# Fitting a helical minibinder to a small heat shock protein

How do you cover a greasy stretch of protein when polar and charged groups are scattered along it? Hydrophobic side chains need a close fit, while any polar group that gives up its water needs a new partner. That is the problem posed by our target, a small heat shock protein from Thermoplasma, where the site takes in a helical stretch and neighbouring strands.

Here is the target sequence: MYTPIKFFTNEMIKNVSNTVKEVSSFIYPPVTLYQDSSDLVLEAEMAGFDKKNIKVSVNKNVLTISAERKREYSTVYIDQRVDKVYKVVKLPVEIEQQDISAKYSEGILTVRMKTKNIKNVEIE

Our starting binder has 65 residues, forming two helices joined by a loop: SDEEDIEILEILLIILYKLLPIFREILRFDRENGVDEKEIREVERIIQRFKNQIQMIEEDLKQHQ

Co-folded model of the target and the binder:
């Protein structure tokens, strides 16, 4: 026989866990942002999406990556993967939408961003 | 036991109290940086859900003092 507090606790575990999973769409995927010559490059590890459903945009110095997928299985015992991605990345410079390009290959989204002037100071 | 369930609820509350300010900061950042309004509303919804869950747990814990 279950006590009322046990039922409430189980429901709250479920409710909080579902909310925490929803939070994952804002944290996932892990990214690296680096400079390659005069370009900024972002690599995001986000396997298992259809590239047609991945959207990349930039507004000034904010890069946004969004993606969705649907997965169906009969019986699921563990599911730690996210189906929705919304990643916001602050860039060190402003980038125009026409200056970005993206490639999705082997589960890695690569976003290359052309900059006008990234200056490296040479020390003599 | 009731004591174990109370302890679990207190742990959930700790988790929620740590997540809430993180999401308030995400909301502030998104508003300041021109993030899409649809996404801002999603963050607002999640914040409200955290608040509701905190309230439900705190009210239940008061009844089991």
């Amino acid at each position: 026989m279950y006590t009322p507090i046990k039922f409430f606790t189980n429901e709250m575990i479920k409710n909080v866990s579902n909310t925490v999973k929803e939070v994952s769409s804002f944290i996932y995927p892990p990214v690296t942002l680096y400079q390659d010559s005069s370009d900024l490059v972002l690599e995001a590890e986000m396997a298992g999406f259809d590239k047609k459903n991945i959207k990349v945009s930039v507004n000034k110095n904010v890069l946004t990556i969004s993606a969705e997928r649907k997965r169906e299985y009969s019986t699921v015992y563990i599911d730690q993967r996210v189906d929705k991605v919304y990643k916001v990345v602050k860039l060190p410079v402003e980038i125009e939408q026409q200056d970005i390009s993206a490639k999705y290959s082997e589960g890695i989204l690569t976003v290359r961003m052309k900059t006008k002037n990234i200056k490296n100071v040479e020390i003599e | 036991s009731d004591e174990e369930d109370i302890e679990i609820l207190e742990i959930l509350l700790i988790i929620l109290y740590k997540l809430l300010p993180i999401f308030r900061e995400i909301l502030r950042f998104d508003r300041e940086n021109g993030v899409d309004e649809k996404e801002i509303r999603e963050v607002e919804r999640i914040i409200q859900r955290f608040k509701n869950q905190i309230q439900m747990i705190e009210e239940d814990l008061k009844q089991h003092q």

Every structure and every effect on binding that follows is computed, so treat each as a plausible estimate rather than a measurement. We make each design from the running best, initially the starting binder, and compare the two.

## 1. L16V

We begin in the binder's first helix, where L16 rests against the target's V16, and shorten it to valine. L16V is predicted to preserve affinity.

The valine reaches the same partner, and binder Q53 gains a hydrogen bond to target N15. Apparently either aliphatic side chain will serve. We keep the starting binder.

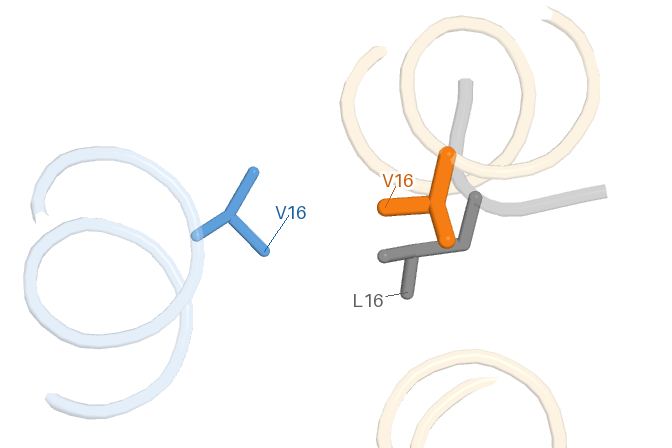
Binder mutation L16V beside target V16, with the old side chain in gray, the new one in orange and the target in blue. These views use one predicted model apiece and draw its polar contacts as dashes; some don't hold up in repeat predictions, and the text doesn't count them.

## 2. D5W, V35I and I57R

Binder D5 lies against target I5, K6 and T9, forming a salt bridge with K6. In the binder's loop, V35 touches target Y86 and V88, and in its second helix, I57 meets target M12. Together, D5W, V35I and I57R make predicted binding far worse.

The variant cannot be placed reliably on the target. Losing a salt bridge and bringing a charge up to methionine could both be costly, but we cannot single out a culprit. None is kept.

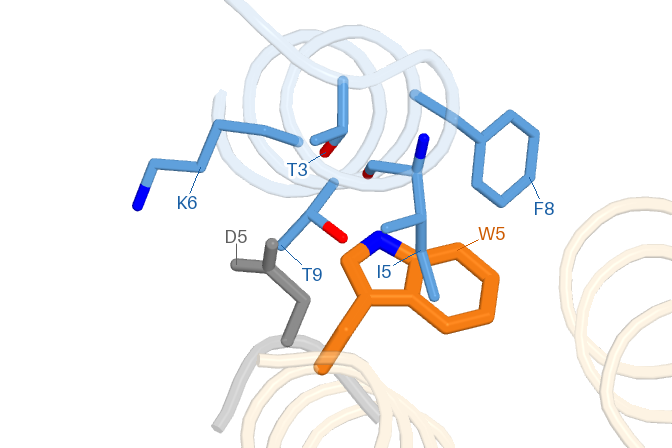
D5W, with the variant laid onto the earlier design's pose, near target I5, K6, F8 and T9.

## 3. Q53V

Binder Q53 touches target M12 and V16 while hydrogen bonding to the target's T19 and N15 backbone. We try Q53V. The computed verdict is a large loss.

No trustworthy arrangement of the complex emerges. Valine's side chain cannot make those hydrogen bonds and is less comfortable in a helix, either of which could explain the result. Glutamine stays.

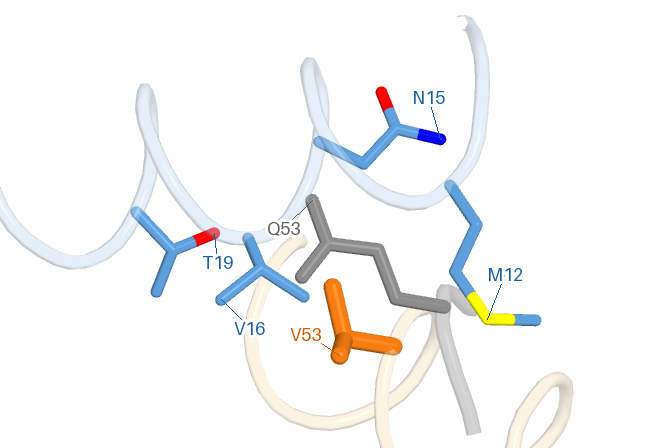
Q53V among target M12, N15, V16 and T19.

## 4. L12F

Back on the first helix, binder L12 sits among target M12, I13 and V16. Introduced here, L12F is a major setback for predicted binding.

The binder's placement becomes uncertain, leaving no new contacts to interpret. Since phenylalanine is also hydrophobic, the likely trouble is shape: its rigid ring may not fit. We keep leucine.

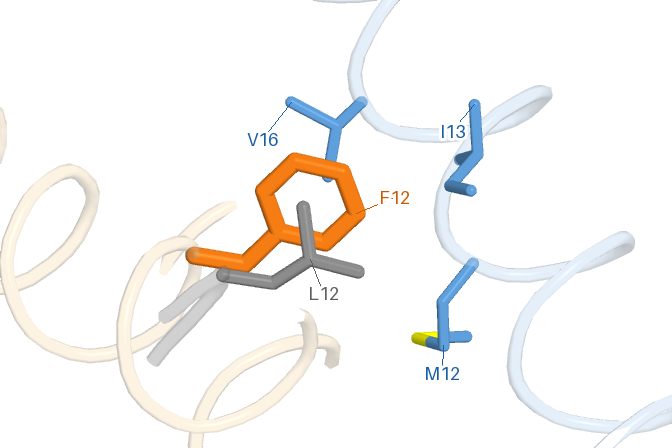
L12F beside target M12, I13 and V16.

## 5. M56F

Binder M56, on the second helix, touches target F8 and M12. Under the M56F variant, interaction with the target is expected to be disfavoured.

The ring meets target F8 but no longer M12. Perhaps flexible methionine adapts to this surface better than a flat ring can. The running best is unchanged.

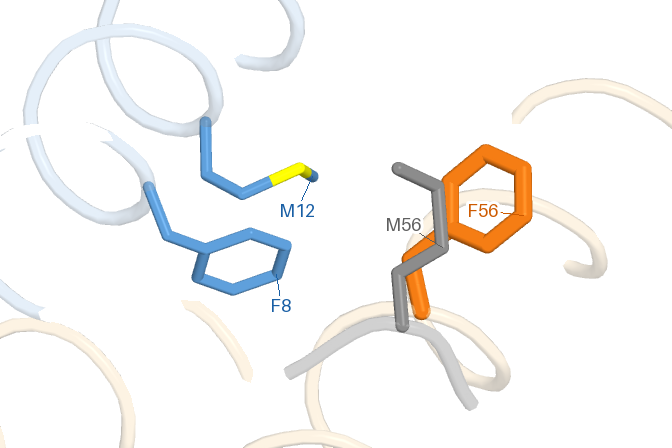
M56F beside target F8 and M12.

## 6. E42R

Binder E42 lies near target E22, and both are negatively charged. If we make the mutation E42R, the binder is predicted to bind more strongly.

Arginine hydrogen bonds to target S25 and leans on target F26. Binder I26 now reaches that ring too, while the binder's D36 backbone and Q53 gain hydrogen bonds to target Y86 and N15, respectively. Binder R45 loses its salt bridge to target E22, but relieved repulsion and the added contacts probably outweigh that. This becomes the running best.

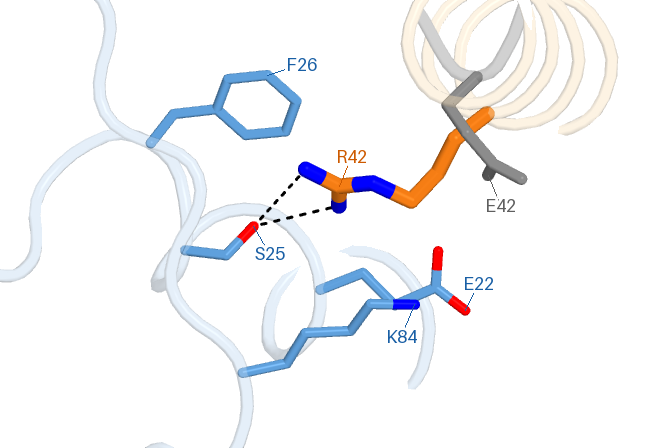
E42R with target E22, S25, F26 and K84.

## 7. R49K

Two turns along, binder R49 touches target T19 and forms a salt bridge with target E22. The R49K variant is modelled as affinity-preserving.

Lysine keeps both interactions, suggesting that they do not require arginine, although the backbone hydrogen bond from binder D36 to target Y86 disappears. We stay with design 6.

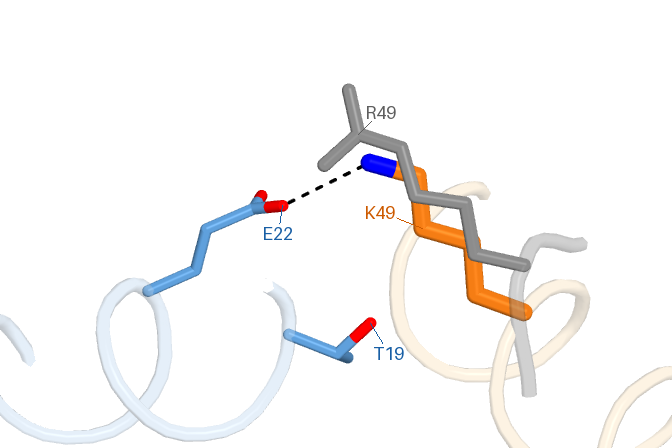
R49K beside target T19 and E22.

## 8. D5Q, R49Q and D60E

Binder D5 and R49 form salt bridges with target K6 and E22, respectively, and binder D60 touches target F8. What follows from combining D5Q, R49Q and D60E? Predicted binding holds.

Both bridges go, but binder Q5 retains its packing, Q49 hydrogen bonds to target T19, and binder E60 still meets target F8. Binder L12 slips off target V16, while binder R45 regains its bridge to target E22. The new polar contacts may offset the losses. None of these mutations is carried forward.

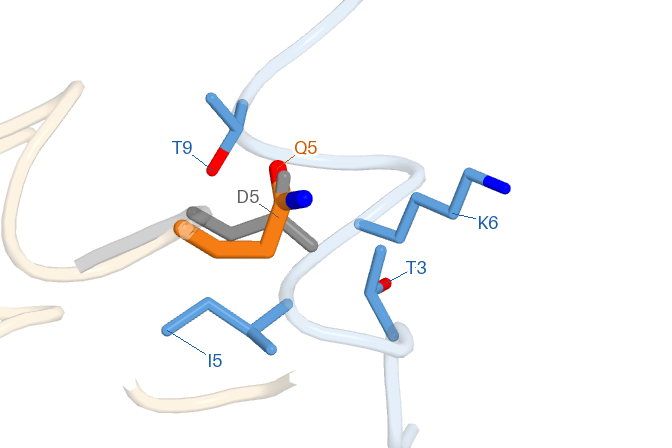
D5Q near target T3, I5, K6 and T9.

## 9. V35A

We return to the binder's loop, where V35 lies against Y86 and V88 on a target strand, and try V35A. The predicted verdict is a loss.

Alanine keeps target Y86 but falls short of V88, so the loop probably needs more hydrophobic bulk. Binder R42 also comes near the similarly charged target K84. We retain valine.

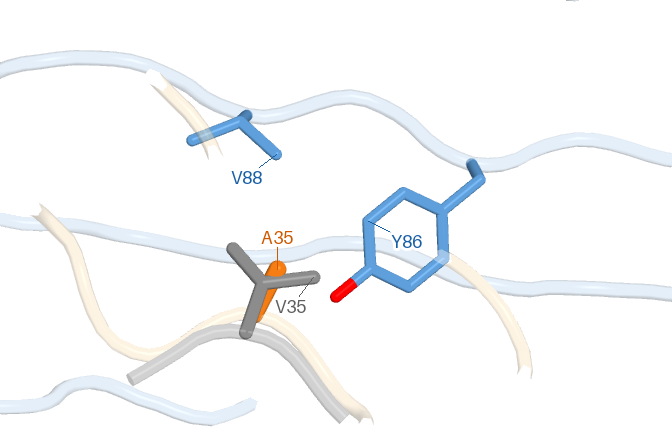
V35A beside target Y86 and V88.

## 10. F23L, G34Q and D60Q

Binder F23 touches target V23 and F26, the binder's loop residue G34 has no consistent partner, and binder D60 meets target F8. Introduced together, F23L, G34Q and D60Q are an improvement for predicted binding.

The leucine keeps only target V23, binder Q34 grazes target N59, and binder Q60 stays on target F8. Binder L19 reaches target V20, and binder R42 meets target K84 despite their like charges. The hydrogen bonds that binder D36 and Q53 gained in design 6 are lost. These contacts offer no clear explanation, and no single mutation can take the credit. All three enter the running best.

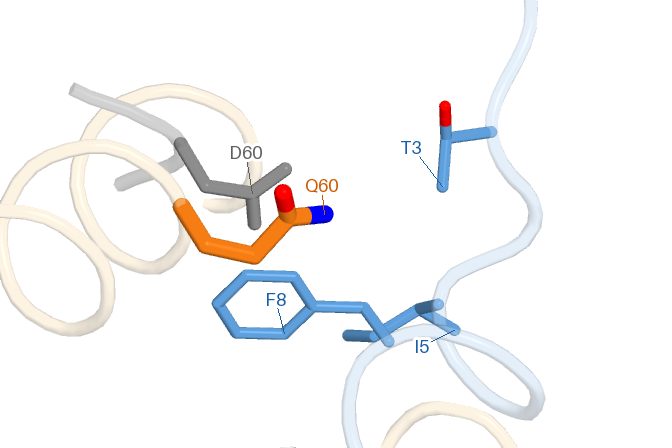
D60Q near target T3, I5 and F8.

## 11. F50V

Binder F50 now rests against target T19 and V23. With F50V, interaction with the target is predicted to be favoured.

Valine only brushes target T19. Binder L19, Q53 and M56 also lose contact with target V20, V16 and M12, respectively, while binder R42 gains a salt bridge to target E22. How could less packing help? Possibly removing the ring lets the helices settle more comfortably on the target. We carry F50V forward.

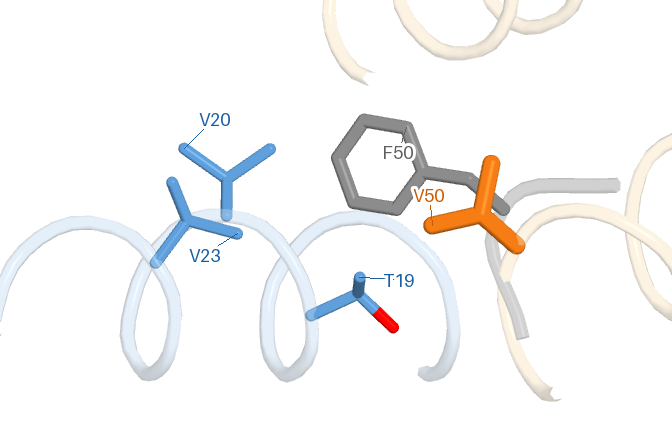
F50V beside target T19, V20 and V23.

## 12. L23V

The binder's L23 touches the target's V23. If we shorten it with L23V, the design is expected to bind about as strongly.

The contact survives, so a smaller aliphatic group appears sufficient. Leucine remains in the running best.

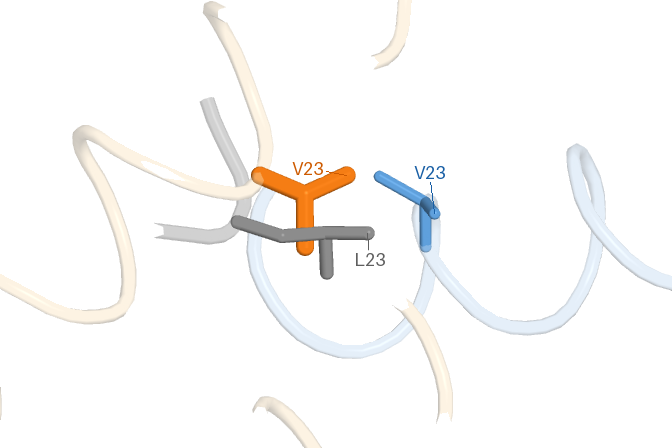
Binder mutation L23V beside target V23.

## 13. D2H, I46N and H64L

Binder D2 and H64, near opposite ends of the chain, both touch target I5, while binder I46 lies against target E22 and F26. The combination of D2H, I46N and H64L is predicted to preserve affinity.

Binder L64 keeps target I5, which the new histidine only skims, and the asparagine retains target E22 but loses F26. Among other shifts, binder L23 picks up target F26, binder D5 hydrogen bonds to target T9, and binder R49 loses its salt bridge. Gains and losses may simply cancel. We stay with design 11.

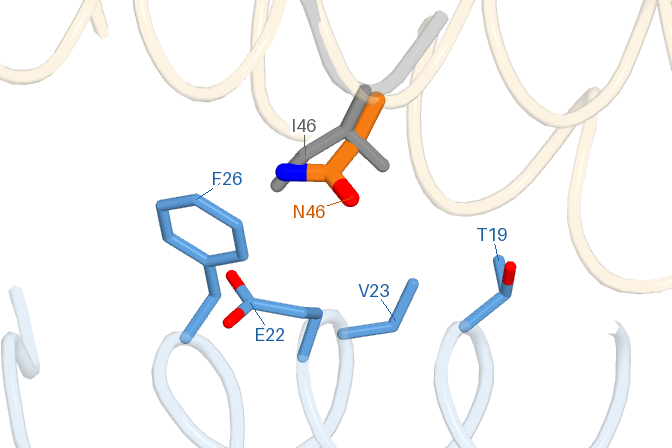
I46N among target T19, E22, V23 and F26.

## 14. L12V

Binder L12 still contacts target M12, I13 and V16. This time it is L12V whose consequences we follow, and computed binding holds.

Valine keeps only target V16, but binder M56 regains target M12, perhaps compensating. The running best keeps its leucine.

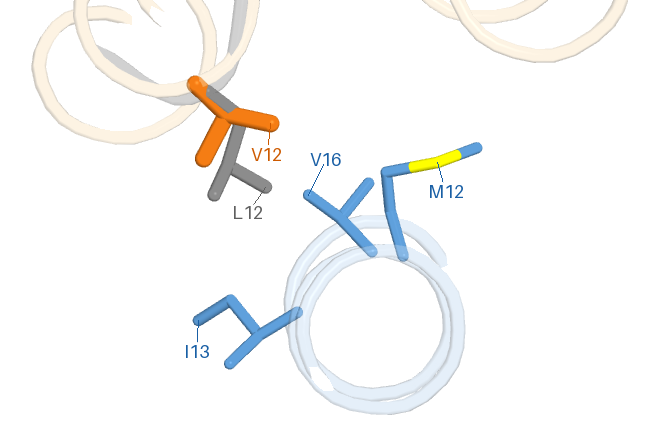
L12V beside target M12, I13 and V16.

## 15. L12A

From that same leucine, lying against target M12, I13 and V16, we now try L12A. The predicted verdict is neutral.

Alanine scarcely reaches target V16, and binder M56 again picks up target M12. Recall phenylalanine in design 4: this position seems to tolerate lost bulk much better than added bulk, although the ring was tried in an earlier background. Design 11 remains the running best.

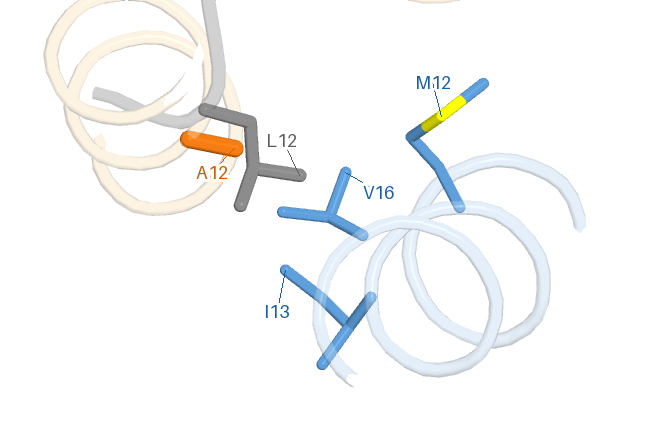
L12A beside target M12, I13 and V16.

## 16. D30F

Near the end of the first helix, binder D30 makes only glancing contact with target V88. Introduced here, D30F is an improvement for modelled binding.

The ring nestles against target F26, Y86 and V88, spanning helix and strand, and binder N33 gains a hydrogen bond to target K90. Aspartate is costly to strip of water, so phenylalanine probably suits this largely hydrophobic patch better. This is our new running best.

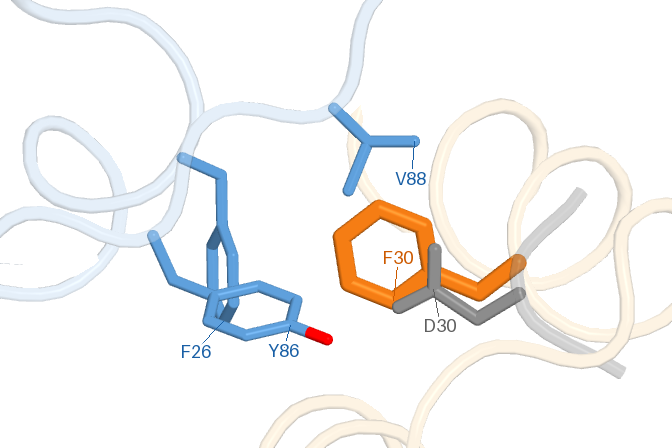
D30F among target F26, Y86 and V88.

## 17. D5N

Binder D5 touches target I5, K6 and T9, with its salt bridge to K6. Under D5N, interaction with the target is expected to be essentially unaffected.

Asparagine keeps the packing and loses the bridge, suggesting that this charge pair contributes little. We leave aspartate in place.

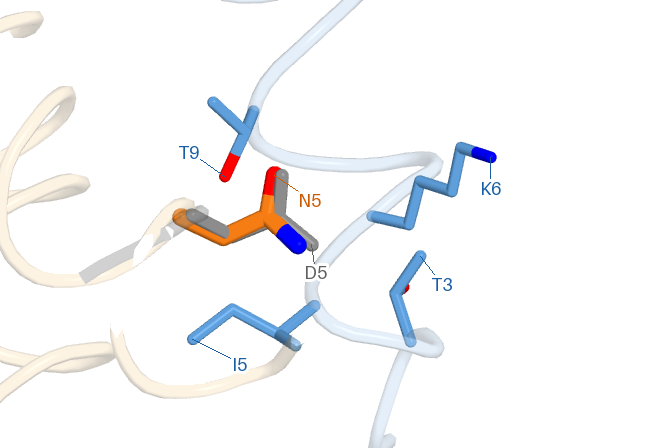
D5N near target T3, I5, K6 and T9.

## What this target wants from a binder

The best overall is design 16, which carries F23L, D30F, G34Q, E42R, F50V and D60Q. It is predicted to bind far better than the start, with a confidently modelled interface.

Here is its sequence: SDEEDIEILEILLIILYKLLPILREILRFFRENQVDEKEIRRVERIIQRVKNQIQMIEEQLKQHQ

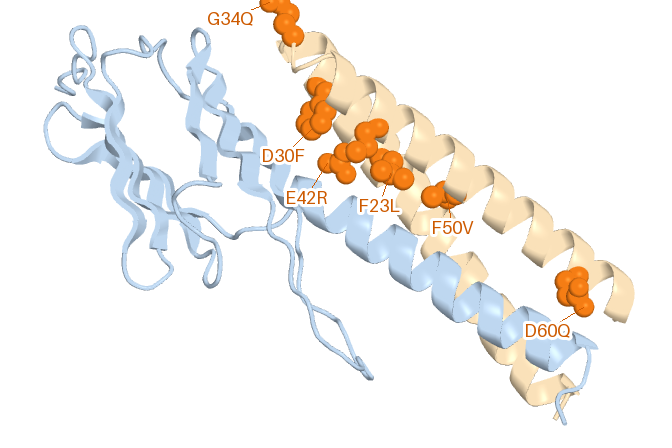
The whole final complex, with the target pale blue, the binder pale orange and the side chains that differ from the start as orange spheres.

Along the target's helix, the predictions favour a mostly aliphatic surface, supplied by binder I8, L9, L12, L16, L23, M56 and I57. Smaller side chains are tolerated at binder positions 12, 16 and 23, and valine is preferred to phenylalanine at 50. Within that surface, they favour keeping binder Q53, which hydrogen bonds to target T19 and the N15 backbone.

Where the target's helix meets its strands, they favour hydrophobic bulk: phenylalanine at binder position 30, against target F26, Y86 and V88, and valine at binder position 35. Near target E22, they prefer arginine at binder position 42, whereas the salt bridges from binder positions 5 and 49 appear dispensable.

On the binder, then, the predictions advise against glutamate at 42, alanine at 35, valine at 53, and phenylalanine at 12, 50 or 56. An aromatic ring seems to help only where the target offers it both room and hydrophobic partners.